Interface edits in a nanobody against the glycine cleavage system H protein

A cysteine flanked by a proline and a histidine lay within the surface that a nanobody was modelled to cover on its target, the glycine cleavage system H protein of Hyphomicrobium. All structures and outcomes were computed rather than measured, with each change in binding reflecting how a predictive model scored the variant's interface.

Target sequence: MPSSLSDEIGFHPCHLWVRRCSEPGEAHVGLSDFAQKQLGKIMYVDLPQTGTSIEADIPFGTVESFKVVSELLAPVSGVVVDVNGSLKGQANLLNDDCYGAGWLVRIRVDENADLSPLLTADAYMQMLGAKAR

Starting nanobody: ELQLVESGGGLVQAGGSLTVSCAASGFTISTNTVGWSRQAPGKERELVAMILLSGYTVYADTVEGRFTISRDNAKNTLYLQMNSLKPEDTAMYYCVAFLRPPGSSRGLNSVYWGQGTQVTVSG

The two are predicted to dock like this:
């Protein structure tokens, strides 16, 4: 994984990323490249409505590929302020552009949310492929 | 000083059980995301089990139903109970922790793990 990812992007160990938006207090959430590769071709995603509260470590949606249906665990707590409408009819964006056009939801992060559970891109890459010491 | 010390590995027959443990020092297991990773010869490292900050547990598909992660907060120790072991479970097992780097102000976590304990499943 390249180190070119934004310094503002964080990775949950369950393979979702969080990247801060220009709007203060808001962030996009999506699947990591590792996650979309493990799932294979994604056929469908089920996401909550705008206004829904999501809670860290609790499922907020599902993703379905030819191989599996997986729960999407919320990487941080917050309120959904937008859902990526492009994914209806273009679920392949989750595979083809997972860090860009393939985002899942935009959330307003809870004022007291602790983002420290998120990994740096380097730490996430080490988790995925670091050699034994 | 942050340390993770794994123990309890060994040789076990297929179908058997084994518990590995990880003693942590320099941080508190109950207030951090912790887990177990493994690396088999010639394979990439695989995260097999985690306890998230909420207490929610996550398992790799390859071990779900057979392995159980747990912790003893009084002893600051993490466990992995492995049942119905298969030769494919043969690997070096590493305790992992996701922590802010020492001396860092608020920021994202890094990954720390110990030296590992070898589990070998024969038969």
């Amino acid at each position: 994984m390249p180190s070119s990812l934004s310094d503002e992007i964080g990775f949950h160990p369950c393979h979702l990323w969080v990247r801060r938006c220009s709007e203060p207090g808001e962030a996009h959430v999506g699947l990591s490249d590792f996650a979309q590769k493990q799932l294979g071709k994604i056929m469908y995603v089920d996401l909550p409505q705008t206004g829904t509260s999501i809670e860290a470590d609790i499922p907020f949606g599902t993703v379905e590929s030819f191989k599996v249906v997986s729960e999407l665990l919320a990487p941080v707590s917050g309120v959904v302020v937008d859902v990526n409408g492009s994914l209806k009819g273009q679920a392949n964006l989750l595979n083809d552009d997972c860090y860009g056009a393939g985002w899942l939801v935009r959330i307003r992060v809870d004022e007291n949310a602790d983002l420290s559970p998120l990994l740096t891109a380097d730490a996430y890459m080490q988790m995925l492929g670091a050699k034994a010491r | 000083e942050l340390q993770l010390v794994e123990s309890g590995g060994g040789l076990v027959q297929a179908g058997g059980s084994l518990t590995v443990s990880c003693a942590a020092s320099g941080f508190t297991i109950s207030t951090n995301t912790v887990g177990w990773s493994r690396q088999a010869p010639g394979k990439e490292r695989e995260l097999v089990a985690m306890i998230l900050l909420s207490g929610y547990t996550v398992y790799a598909d390859t071990v779900e139903g057979r392995f159980t992660i747990s912790r003893d907060n009084a002893k600051n120790t993490l466990y992995l109970q492995m049942n119905s072991l298969k030769p494919e479970d043969t690997a070096m097992y590493y305790c992992v922790a996701f922590l802010r780097p020492p001396g860092s102000s608020r920021g994202l976590n890094s990954v720390y793990w110990g030296q590992g304990t070898q589990v070998t499943v024969s038969g």

Numbering ran sequentially along each chain, without an antibody scheme. Initially, the binder's CDR2 loop met the target around Cys14 and Asp57, while CDR3 followed the stretch from Ser116 to Met127. Each design was made from the best one so far, the incumbent, and compared with it.

Thr33Val edited a CDR1 residue that had no consistent contact with the target. The design was inferior by the score, and the starting nanobody remained the incumbent. The variant could not be placed reliably on the target, a result the threonine's contacts did not explain.

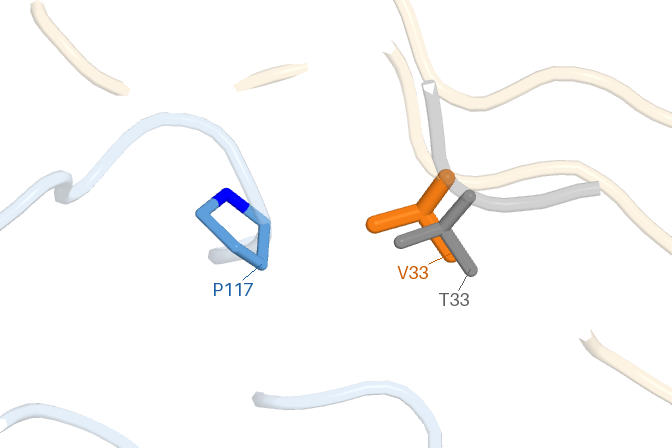
Thr33Val is shown with the old side chain in gray, the new one in orange and target Pro117 in blue. In every panel, a dashed line is a polar contact in that particular model; the text counts only contacts that most of the models share.

Phe98Leu replaced a CDR3 ring that rested against target Leu119 and Met127. The design was comparable by the score and was not adopted. Leucine contacted target Pro13 and Leu119, suggesting that this nonpolar patch could accept more than one hydrophobic shape.

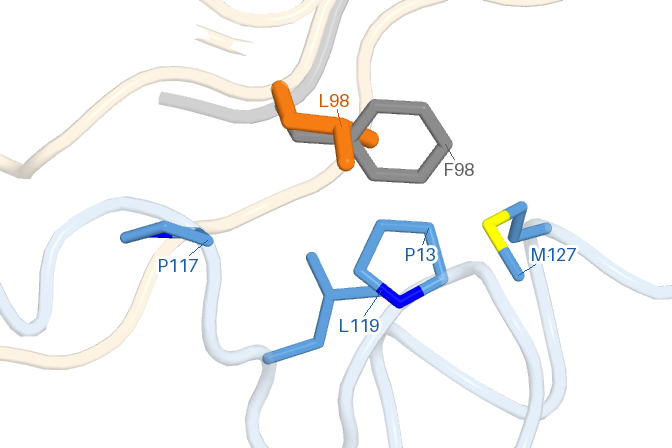
Phe98Leu is shown with target Pro13, Pro117, Leu119 and Met127.

Asn109Ser shortened a CDR3 side chain that hydrogen-bonded to the backbone of target Ser116, at a residue whose main chain paired with those of target Leu118 and Thr120. The design was expected to be a stronger binder and became the incumbent. Serine kept all these bonds. Binder Arg100 gained a salt bridge to target Asp114 and contact with Ser116, and the backbone of binder Arg106 bonded to target Ser4. The smaller hydrogen-bond donor may have let the loop settle more comfortably.

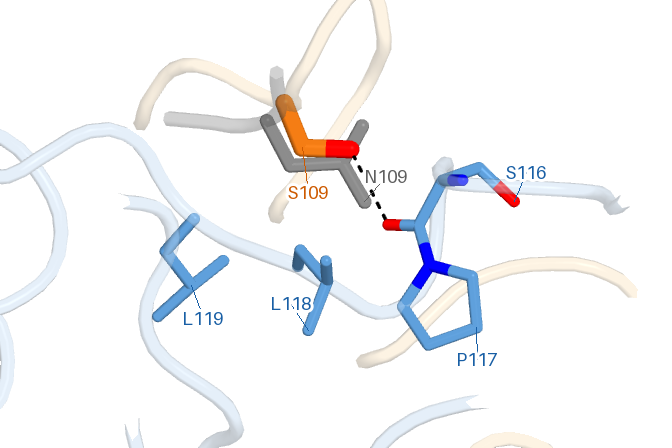
Asn109Ser is shown beside target Ser116, Pro117, Leu118 and Leu119.

Arg106Phe exchanged a CDR3 arginine whose side chain hydrogen-bonded to target Asn112 and the backbone of Glu111, in addition to its main-chain bond to Ser4. The design was far inferior by the score and was discarded. No dependable binding arrangement emerged, perhaps because a phenyl ring could not replace the polar guanidinium group.

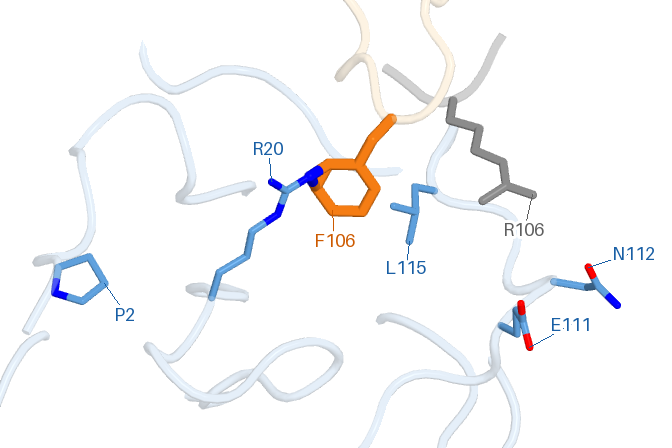
Arg106Phe is shown with target Pro2, Arg20, Glu111, Asn112 and Leu115.

Arg106Ile put a branched aliphatic residue in place of the same arginine, the partner of target Ser4, Glu111 and Asn112. This was expected to be a much weaker binder, so arginine stayed. Its position on the target was also uncertain. Together, the two edits suggested that this part of the loop needed polarity or charge.

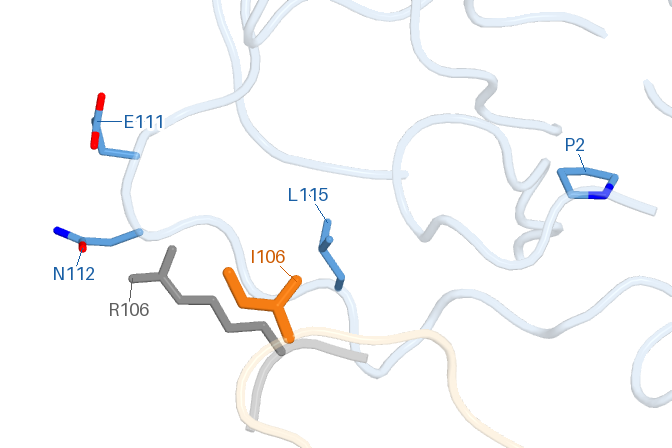
Arg106Ile is shown with target Pro2, Glu111, Asn112 and Leu115.

Ser109Glu introduced an acid where the binder's serine bonded to the target backbone at Ser116, Leu118 and Thr120. By the score it was far inferior, and it was dropped. The complex could not be modelled with confidence. Glutamate was probably too long, and its carboxylate could not donate a hydrogen bond to a backbone carbonyl.

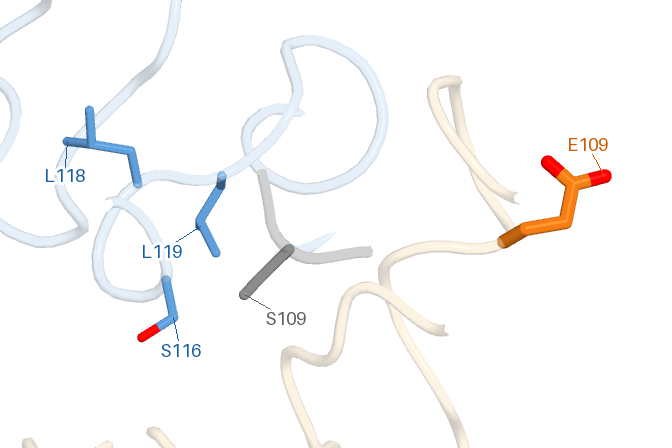
Ser109Glu is shown laid onto the earlier design's pose, with target Ser116, Leu118 and Leu119.

Thr33Phe enlarged the CDR1 threonine, which in this incumbent only grazed target Pro13. A much weaker binder was expected, and threonine was retained. The variant found no convincing placement, possibly because the ring needed more room than the interface offered.

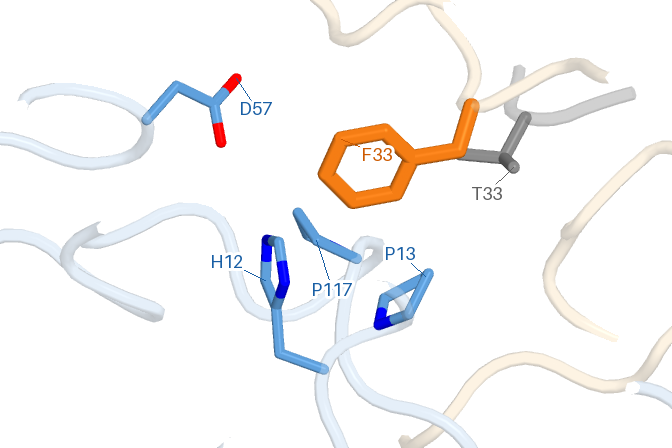
Thr33Phe is shown with target His12, Pro13, Asp57 and Pro117.

Tyr56Arg changed a CDR2 tyrosine that then lay against target Cys14. The design was superior by the score and was carried forward. Arginine formed a salt bridge with target Glu71, hydrogen-bonded to the backbone of Asp57 and leaned on Leu73. Binder Leu108 also gained contact with target Gly10, although binder Arg100 lost its bridge to Asp114 and binder Arg106 its backbone bond to Ser4. A long aliphatic stem with a positive tip appeared to suit a surface that set a leucine beside an acid.

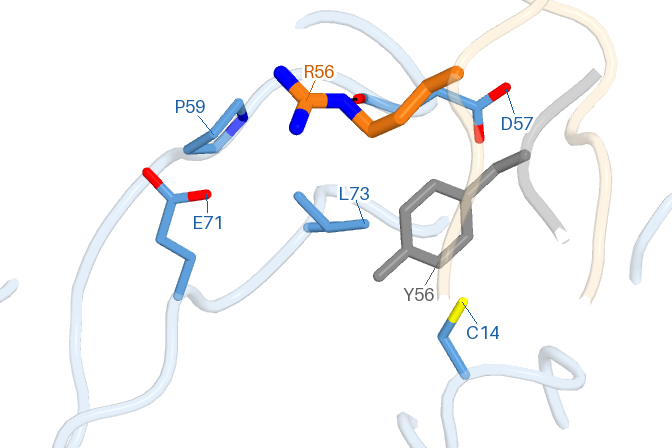
Tyr56Arg is shown with target Cys14, Asp57, Pro59, Glu71 and Leu73.

Ser110Asp added a charge to a CDR3 position in marginal contact with target Leu119 and Ala123. Expected binding was essentially unchanged, and the incumbent stood. Aspartate hydrogen-bonded to target Thr120, but that bond may only have repaid the cost of drawing a carboxylate partly out of water.

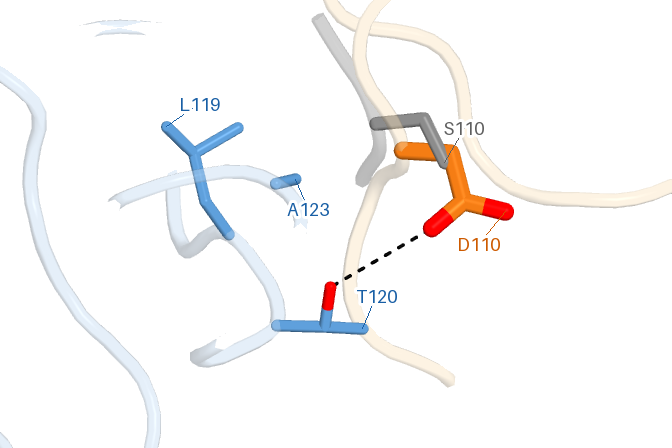
Ser110Asp is shown near target Leu119, Thr120 and Ala123.

Ser110Trp placed a large ring where the same serine brushed target Leu119 and Ala123. The design was expected to be a weaker binder and was set aside. Tryptophan merely skimmed those residues and Thr120, while binder Leu108 lost contact with target Glu8 and Gly10. The added bulk seemed to disturb neighboring packing while supplying little of its own.

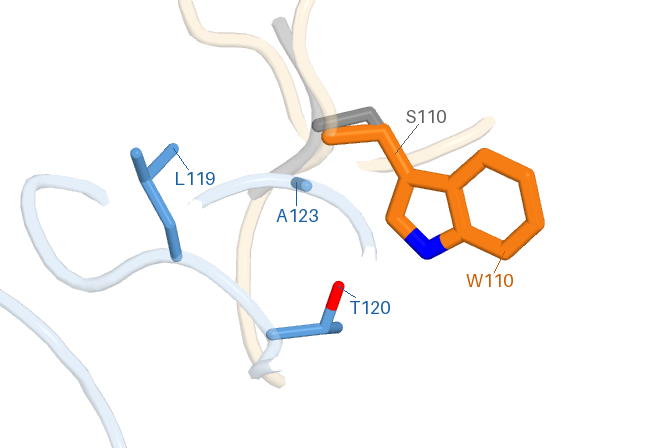
Ser110Trp is shown near target Leu119, Thr120 and Ala123.

Ser109Gly removed the binder hydroxyl that bonded to the backbone of target Ser116, next to the main-chain pairing with Leu118 and Thr120. It was inferior by the score, so serine stayed. The pairing survived without the Ser116 bond. Binder Arg56 lost its bond to target Asp57, while framework Arg45 gained contact with target Gly129. The missing hydroxyl and glycine's flexibility may both have loosened the loop.

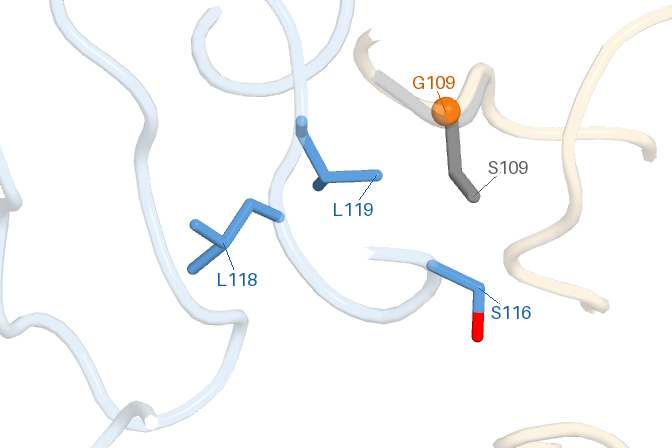
Ser109Gly is shown with target Ser116, Leu118 and Leu119.

Thr33Val was applied to the incumbent carrying Ser109 and Arg56, in which the threonine lightly touched target Pro117. The design was expected to be a stronger binder and became the new incumbent. Valine, similar in shape to threonine but wholly nonpolar, nestled against the proline ring. Since the same edit had been unfavorable in the starting nanobody, the intervening edits may have brought this contact within reach.

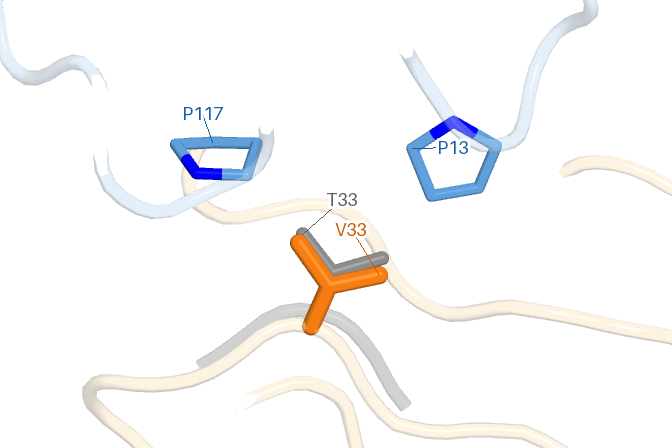
Thr33Val is shown with target Pro13 and Pro117.

Arg56Phe replaced the CDR2 arginine that engaged target Glu71, Leu73 and the Asp57 backbone. The result was inferior by the score and was not kept. Phenylalanine retained only the Leu73 contact. Arginine had thus surpassed both tyrosine and phenylalanine, which pointed to its salt bridge and hydrogen bond as the likely advantage.

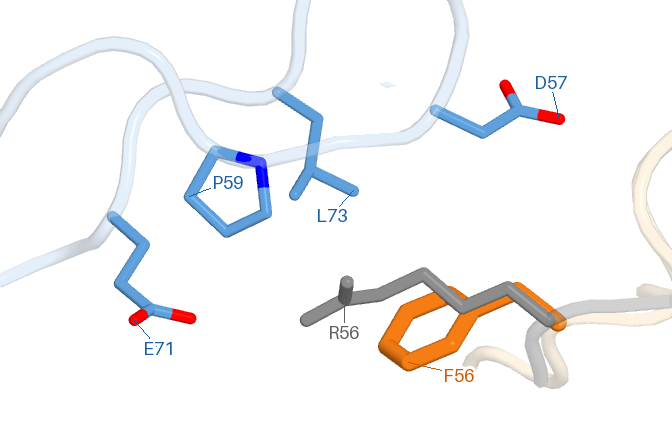
Arg56Phe is shown with target Asp57, Pro59, Glu71 and Leu73.

Leu108Val trimmed a CDR3 leucine lodged among target Ser6, Glu8, Gly10, Leu118, Leu119 and Thr120. The design was expected to be a far weaker binder, and leucine remained. No reliable complex was obtained. Valine, shorter and branched nearer the backbone, probably could not span the two target segments that leucine joined.

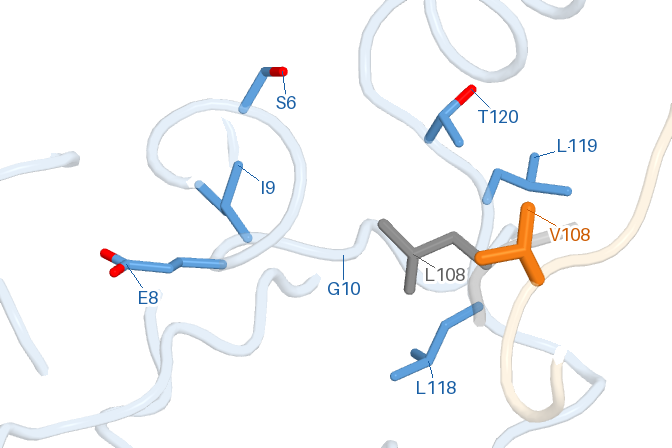
Leu108Val is shown among target Ser6, Glu8, Ile9, Gly10, Leu118, Leu119 and Thr120.

Leu52Ile moved the branch point of a CDR2 side chain that sat against target Cys14 and Asp57. It was far inferior by the score and was rejected. Isoleucine kept both contacts, and the backbone of binder Leu53 gained a bond to Asp57. However, binder Ser54 and Arg56 each lost a hydrogen bond to that aspartate, and binder Val33 no longer packed against target Pro117. The altered branching may have displaced the surrounding residues.

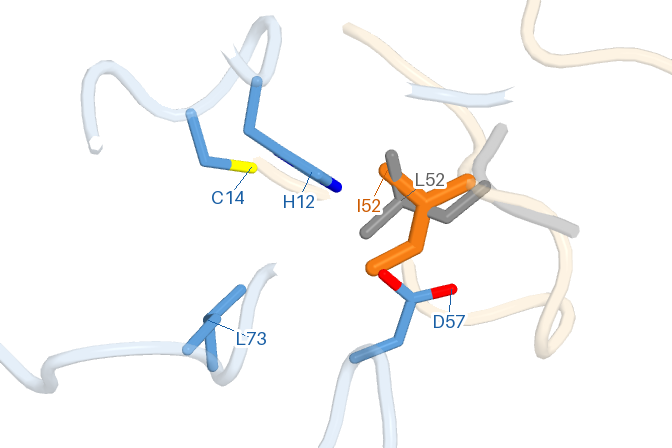
Leu52Ile is shown with target His12, Cys14, Asp57 and Leu73.

Ser109Ile substituted a hydrophobic residue for the serine bonded to target Ser116, Leu118 and Thr120. A much weaker binder was expected, and the incumbent was unchanged. Isoleucine kept the main-chain pairing and contacted target Pro117 and Leu119, but the Ser116 bond vanished and the nanobody shifted. CDR3 gained contacts with target Asp122, Ala123 and Gln126, while binder Val33, Leu47 and Met50 lost theirs with target Pro117, Met127 and Pro13, respectively. Making room for the larger side chain apparently cost packing elsewhere.

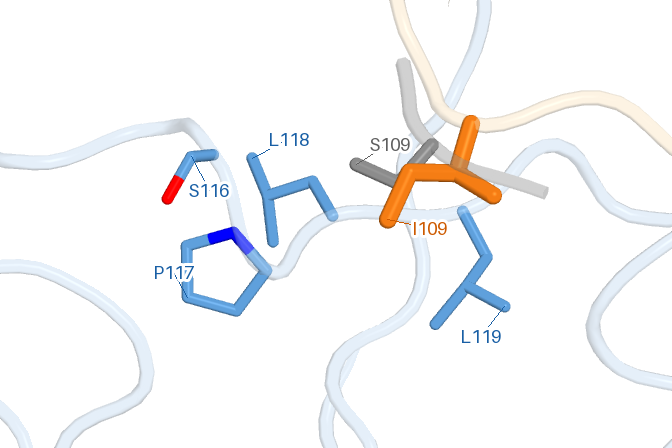
Ser109Ile is shown beside target Ser116, Pro117, Leu118 and Leu119.

The best design overall combined Thr33Val, Tyr56Arg and Asn109Ser. Its interface was predicted with confidence, and it was expected to be a far stronger binder than the starting nanobody.

Final nanobody: ELQLVESGGGLVQAGGSLTVSCAASGFTISTNVVGWSRQAPGKERELVAMILLSGRTVYADTVEGRFTISRDNAKNTLYLQMNSLKPEDTAMYYCVAFLRPPGSSRGLSSVYWGQGTQVTVSG

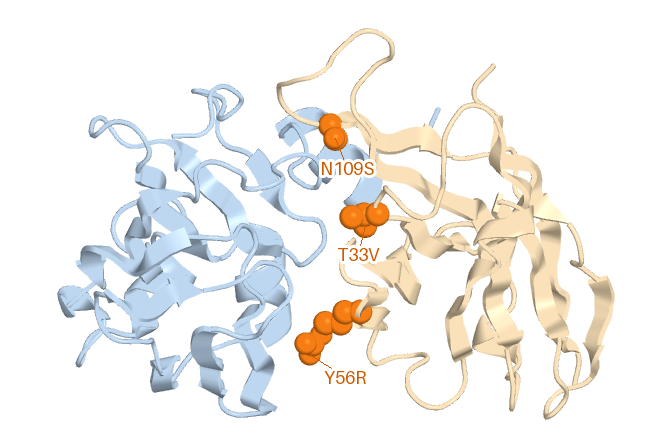
The whole final complex is shown with the target in pale blue, the binder in pale orange and the side chains changed by Thr33Val, Tyr56Arg and Asn109Ser as orange spheres.

The predictions favored a binder that held two areas of this target. In CDR3, they favored main-chain pairing with target Leu118 and Thr120, a small hydrogen-bond donor at position 109 for the Ser116 backbone, and a leucine at 108 reaching across to the target's N-terminal segment. Arginine was preferred at binder position 106, although its partners varied and were finally target Ser3 and Ser4. In CDR2, they favored leucine at 52 against target Cys14, intact hydrogen bonds to target Asp57, and arginine at 56 facing target Glu71. Valine at CDR1 position 33 suited target Pro117, but helped only in the design that already carried Ser109 and Arg56.

Leucine at binder position 98 and aspartate at 110 were tolerated without benefit. The predictions disfavored large rings at 33 and 110, hydrophobic replacements at 56 and 106, branching close to the backbone at 52 and 108, and either enlarging or removing the serine side chain at 109.